# Designing a minibinder for a DUF4275 family protein from Bacteroidota

Target sequence: MFLDEKIDRLKRLFQPEDFKVPFTSGSQILKSIESEFIIRKDVSNSHNNLRWKYSNWFDNIKKKLLVKAIDLNRHSEWIDKLDVNTNYWMVIAYQSAPSMKHFVYDCKPNALLALHSISQDDFMIVDKKYCWFAYFRVDGQTQQAAIYRSGEKLTPFEP

Starting binder: MSKKKEFRLRLKNQTKFILSLIKELESTDDKEEAKKLSRKIAREIWLMYIPIIFNDDPNGKKYFKIVKILFKIFKKVVKRKSRR

Here is the predicted structure of the unmutated complex.
């Protein structure tokens, strides 16, 4: 089963306000996140719009700074840093033709956790007012994640 | 490590963590902390269950059985603490 099919089925377990897929605004939301937190490197070609959709955001986080390492499977130790009643942008990357694409979801903390539990790869949590960005660099072999921030925009996960 | 091995390792670590939280709950005397810990345990069990639904591993029934056992252990501890 492909990840997008799993996500569609997962969404059905939540109330709409807790887990939404931005119908028409997803591309603009991703552009806003990229504009605020990601360095755009020009590549000599005519397909710049496709490049931002499949570029490696981890390597290009503006002023990337390590926040801390966590045990990814000990959810209560990090998720409780978020406001249970607030929705966040959750960004994941997965293969979509013709390339790897970023997808954004509108999630309360429990929906964000559930979405991560099926993706099993890197993810990003972004404040909807763009006050902070947290990139979770997942290492499946150690079951840990390293959390990175962009510059001086402190995250809820700071030690 | 293969994706299947990583998934099994994750479940093993989640099981150990959940059992440690249940042991902590059993020894917790403060009622407000016990409520908070109970909510954490329920969330962790639910989050262990979710990816099992979507897993392609032929061991799927074993993983579901593990979650069921963890939930039974959890309910037993909660019931004992609510007797008073």

Every structure and effect described here comes from a prediction model, and no binding has been measured.

## The end of binder helix 2

Q: What happens on mutating proline 51 to threonine and asparagine 55 to aspartate? Pro51 rests on target Ser117, while Asn55, in the following loop, has no lasting contact.

A: Predicted binding is improved, and this design becomes the current lead. Thr51 only grazes target Ser117 and Gln120, and Asp55 grazes target Lys6, but neighboring Asp56 gains a salt bridge to that lysine. A more acidic loop may suit Lys6, though neither mutation can be credited alone.

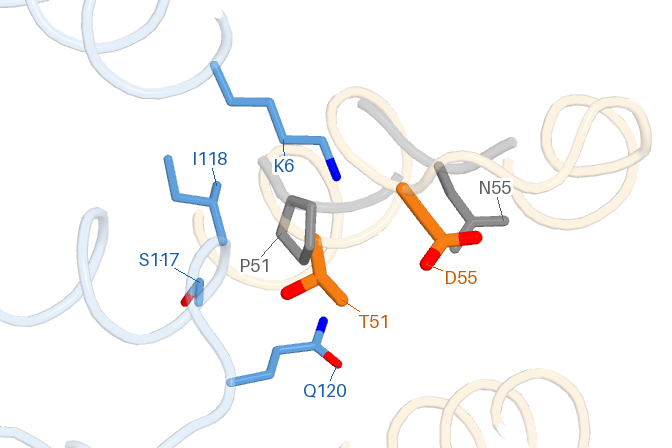
Proline 51 to threonine and asparagine 55 to aspartate near target Lys6 and Ser117, with old side chains gray, new ones orange and target residues blue. These views use one predicted model apiece and draw its polar contacts as dashes; the discussion ignores those that don't recur across predictions.

Q: What about phenylalanine 54 to leucine? Phe54 lies against target Lys6, Arg9, Leu10 and Ile118, and its backbone hydrogen-bonds to Lys6.

A: Computed binding goes down sharply. Leu54 keeps the other partners but loses Lys6, and binder Ile50 parts from target Leu10. Leucine probably fills this site less well than a broad, flat ring.

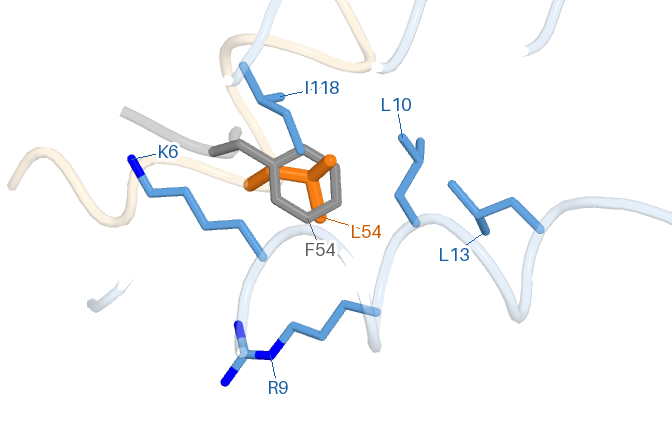
Phenylalanine 54 to leucine, with target Lys6, Arg9, Leu10 and Ile118.

Q: How do glutamate 44 to glutamine and isoleucine 50 to phenylalanine fare together? Glu44 brushes target Asn73, His75 and Ser76, and Ile50 sits against target Leu10.

A: The design is much less likely to bind, by the model. Gln44 hydrogen-bonds to target Ser76 and Phe50 adds target Leu13, but binder Trp46 loses target Phe14. The new ring may crowd the hydrophobic patch, or the lost charge may matter.

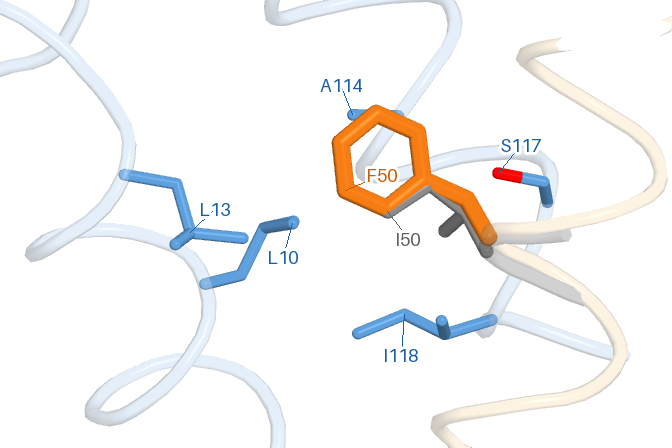
Isoleucine 50 to phenylalanine, with target Leu10 and Leu13.

Q: What follows from leucine 47 to valine with phenylalanine 54 to serine? Leu47 touches target His75 and Leu113, and Phe54 occupies its site by target Leu10.

A: The pair is predicted to destabilize the complex greatly. Val47 keeps the same partners, but Ser54 reaches only target Ile118, and binder Asp56 loses its salt bridge. Given the leucine result, the missing ring is the likelier cause, though Val47 may contribute.

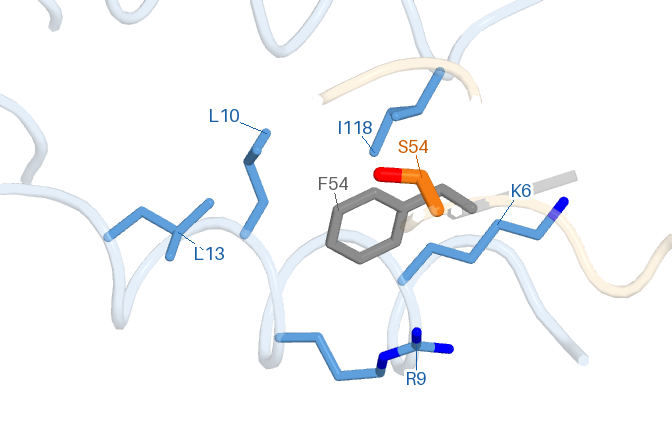
Phenylalanine 54 to serine, with target Arg9, Leu10 and Ile118.

## The edges of the interface

Q: Does serine 2 to threonine matter? Ser2, at the start of helix 1, makes no regular contact with the target.

A: The mutation is expected to enhance affinity, and it joins the current lead. Thr2 has no steady partner either. Elsewhere, binder Lys40 leaves target Ser76 for a salt bridge with Glu77, which binder Phe17 now also touches. The binder may settle differently, but local contacts do not explain the gain.

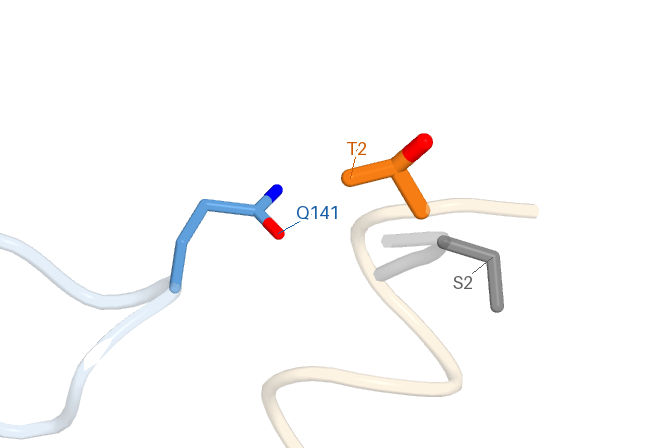
Serine 2 to threonine, with target Gln141.

Q: And tyrosine 63 to phenylalanine? Tyr63, in helix 3, lies away from the target.

A: Predicted binding is essentially unchanged, so the current lead stays. Phe63 also makes no contact, and the hydroxyl appears dispensable.

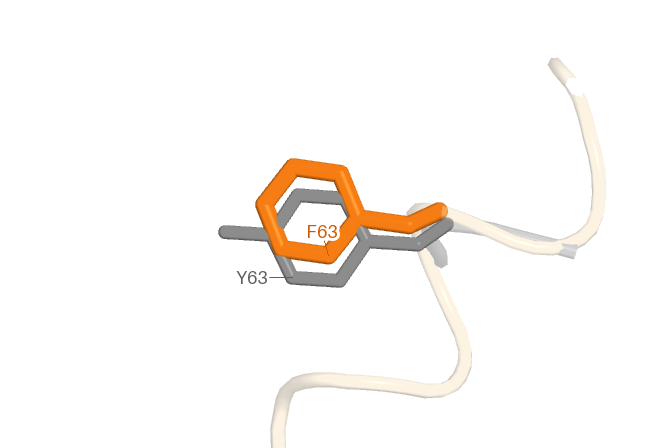
Tyrosine 63 to phenylalanine, with no target residue near enough to draw.

Q: What does glutamate 6 to glutamine do? Glu6, in helix 1, leans on target loop residues Gly140 and Gln141.

A: Computed binding holds about level, and the mutation is not kept. Gln6 has the same partners, suggesting that this contact does not need a charge.

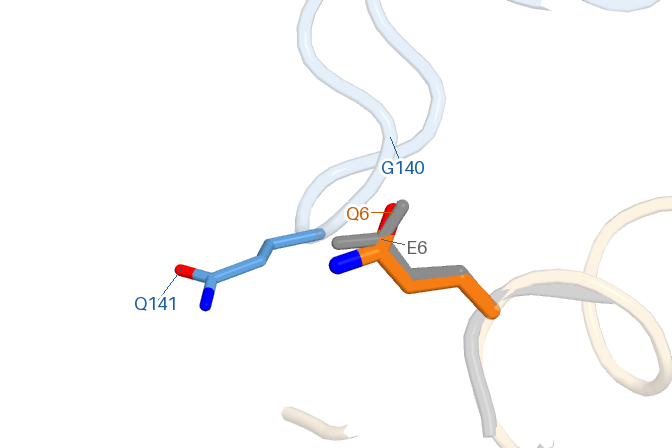
Glutamate 6 to glutamine, with target Gly140 and Gln141.

## Along binder helices 1 and 2

Q: What comes of leucine 9 to phenylalanine plus arginine 10 to isoleucine? Both original residues touch target Gln143, and Arg10 hydrogen-bonds to target His116.

A: Predicted binding is reduced. Phe9 stays on Gln143, while Ile10 touches target Gln120 instead. Isoleucine's side chain cannot hydrogen-bond to His116, a plausible cost, although the two mutations are not separated.

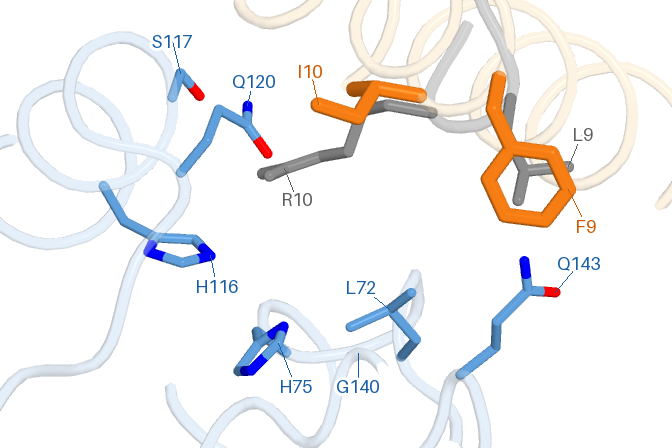
Leucine 9 to phenylalanine and arginine 10 to isoleucine, with target His116, Gln120 and Gln143.

Q: How does arginine 43 to glutamine compare? Arg43, in helix 2, forms a salt bridge with target Asp80 and lies against target Leu113.

A: The design is about as likely to bind, by the model, and the current lead stands. Gln43 keeps Leu113 and hydrogen-bonds to target Asn110, while binder Lys40 switches from target Glu77 to Asp80. These replacements may offset the lost bridge.

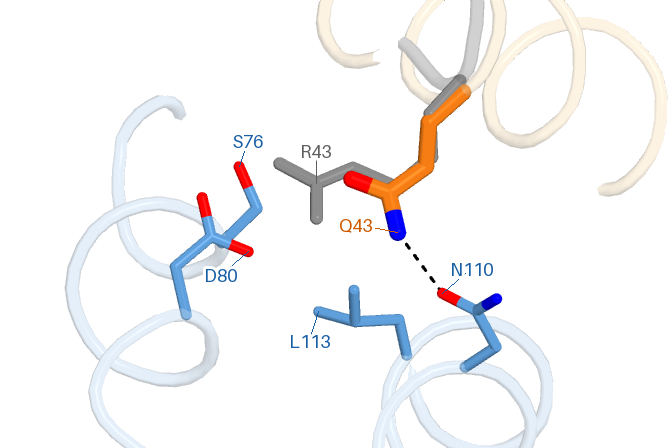
Arginine 43 to glutamine, with target Asp80, Asn110 and Leu113.

Q: What is the effect of phenylalanine 17 to arginine? Phe17, in helix 1, covers target Asn73, Arg74 and Glu77.

A: This is expected to reduce affinity. Arg17 retains only Arg74, placing positive charges side by side. Repulsion and the loss of the ring's packing probably both count.

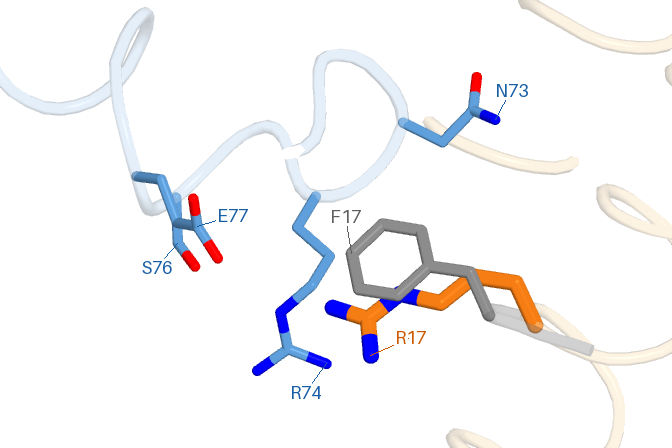
Phenylalanine 17 to arginine, with target Asn73, Arg74 and Glu77.

Q: What about threonine 51 to asparagine? Thr51 lightly touches target Ser117 and Gln120.

A: Computed binding goes down steeply. Asn51 makes the same faint contacts, so these do not explain the drop. Threonine's compact, partly nonpolar side chain may fit better than an amide.

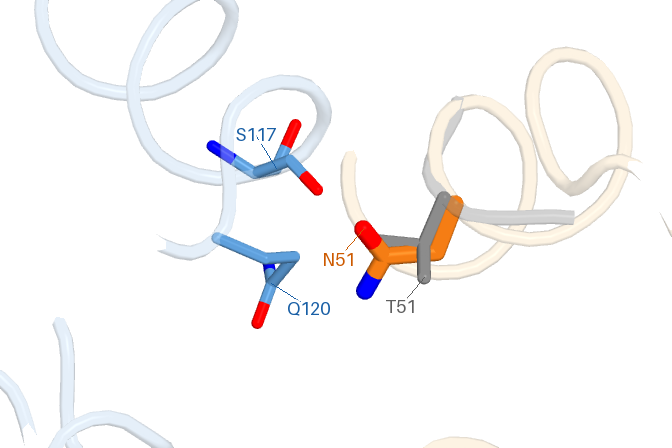
Threonine 51 to asparagine, with target Ser117 and Gln120.

Q: Where do arginine 10 to glutamate and leucine 21 to glutamine leave the design? Arg10 engages target His116 and Gln143, while Leu21 has no stable target partner.

A: It is far less likely to bind, by the model. Glu10 loses the His116 hydrogen bond and only skims target Ser117, Gln120 and Gln143; Gln21 makes no steady contact. The shorter, oppositely charged residue may be responsible, but replacing Leu21 could also loosen the binder's own fold.

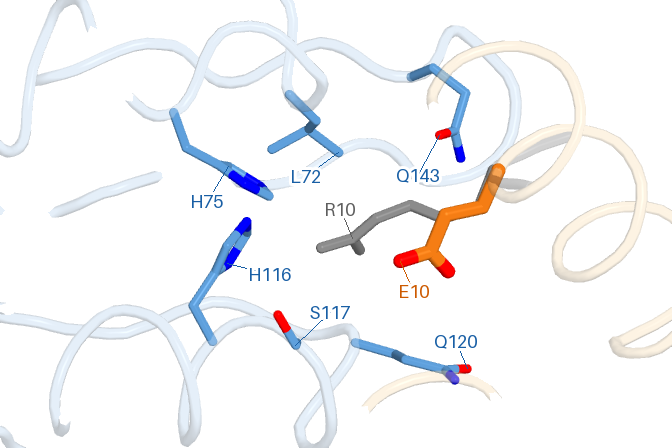
Arginine 10 to glutamate, with target His116, Ser117, Gln120 and Gln143.

Q: How does phenylalanine 54 to tyrosine turn out? Phe54 nestles among target Lys6, Arg9, Leu10 and Ile118.

A: Predicted binding is reduced, though less than with leucine. Tyr54 keeps every contact and adds a hydrogen bond to the backbone of target Leu10. The ring seems to fit, but burying a hydroxyl may cost more than the bond returns.

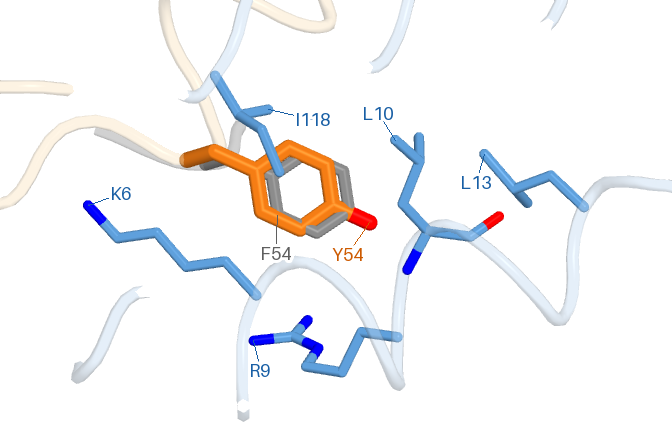
Phenylalanine 54 to tyrosine, with target Lys6, Arg9, Leu10 and Ile118.

Q: And threonine 51 to aspartate? Thr51 is just within reach of target Ser117 and Gln120.

A: The mutation is predicted to destabilize the complex severely. Asp51 hydrogen-bonds to Ser117, but binder Phe17 and Lys40 both lose target Glu77. Together with the asparagine step, this suggests that the site tolerates strongly polar groups poorly, charged or not.

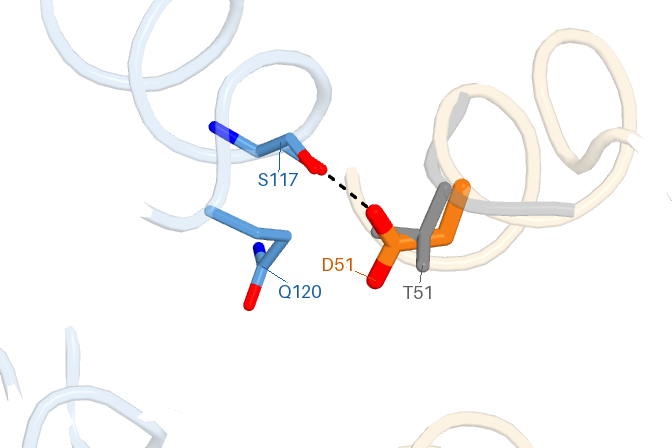
Threonine 51 to aspartate, with target Ser117 and Gln120.

Q: What does arginine 10 to histidine do? Arg10 runs along target Gln143 and hydrogen-bonds to target His116.

A: Computed binding goes down. His10 touches and hydrogen-bonds to Gln143 but loses His116. Each replacement at this position gives up that bond, so arginine's long reach probably matters.

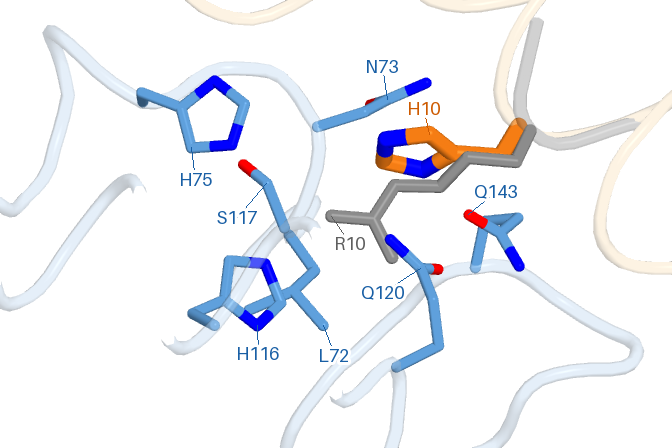
Arginine 10 to histidine, with target His116 and Gln143.

Q: What happens with tryptophan 46 to valine? Trp46, in helix 2, presses against target Phe14 and Ala114.

A: The design is less likely to bind, by the model. Val46 has no lasting target contact, presumably because it is too short to cover this hydrophobic patch.

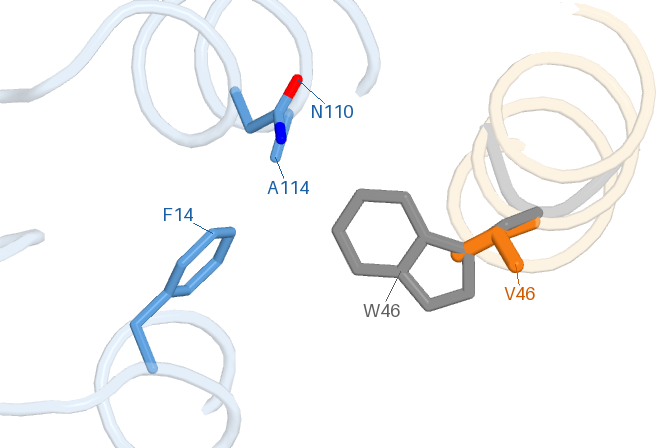
Tryptophan 46 to valine, with target Phe14 and Ala114.

Q: How do leucine 9 to valine and glutamate 44 to aspartate fare? Leu9 touches target Gln143, and Glu44 hydrogen-bonds to target Ser76.

A: Together they are expected to reduce affinity greatly. Val9 loses contact, Asp44 bonds to target His75 instead, and binder Phe17 and Lys40 let go of target Glu77. Both side chains are shorter, and lost reach at either could be the cause.

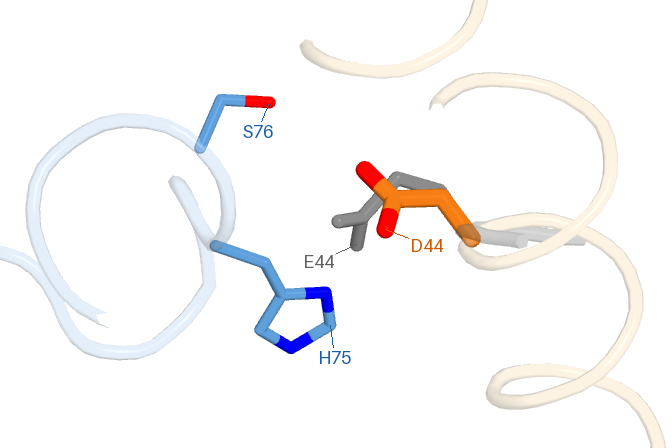
Glutamate 44 to aspartate, with target His75 and Ser76.

## The whole interface

The best design carries proline 51 to threonine, asparagine 55 to aspartate and serine 2 to threonine. Its predicted binding is greatly improved over the start, and the model is confident in its interface.

Final binder: MTKKKEFRLRLKNQTKFILSLIKELESTDDKEEAKKLSRKIAREIWLMYITIIFDDDPNGKKYFKIVKILFKIFKKVVKRKSRR

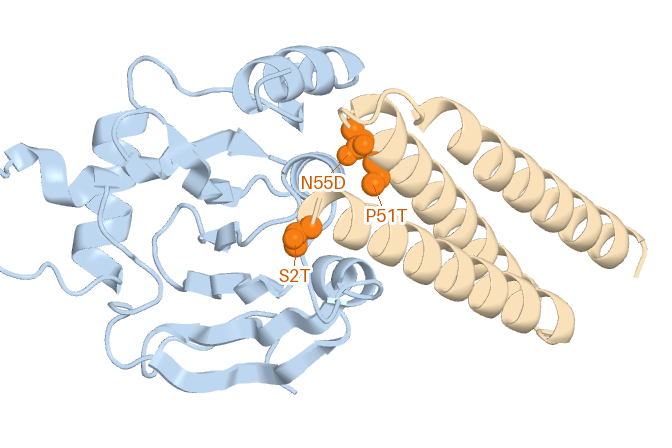
The final complex, with the target pale blue, the binder pale orange and the mutated side chains as orange spheres.

The predictions favor a hydrophobic core along binder helix 2: phenylalanine at 54 against target Arg9, Leu10 and Ile118, and bulky tryptophan at 46 against target Phe14 and Ala114. Binder Leu47 and Ile50 complete it, though each is changed only in a paired step. Beyond them, the model prefers threonine at 51 and an acidic loop, with Asp56 meeting target Lys6.

On helix 1, it favors arginine at 10 to reach target His116, and phenylalanine at 17 over target Asn73, Arg74 and Glu77. Binder Lys40 and Arg43 face the target's acidic Glu77 and Asp80, although glutamine serves about as well at 43. Binder positions 6 and 63 accept conservative changes, and threonine is preferred at 2 for unclear reasons.

The predictions argue against shrinking binder residues 46 or 54, adding a hydroxyl at 54, putting asparagine or aspartate at 51, placing arginine at 17 beside target Arg74, or shortening 9 and 44 together. A new hydrogen bond alone is no assurance of better predicted binding.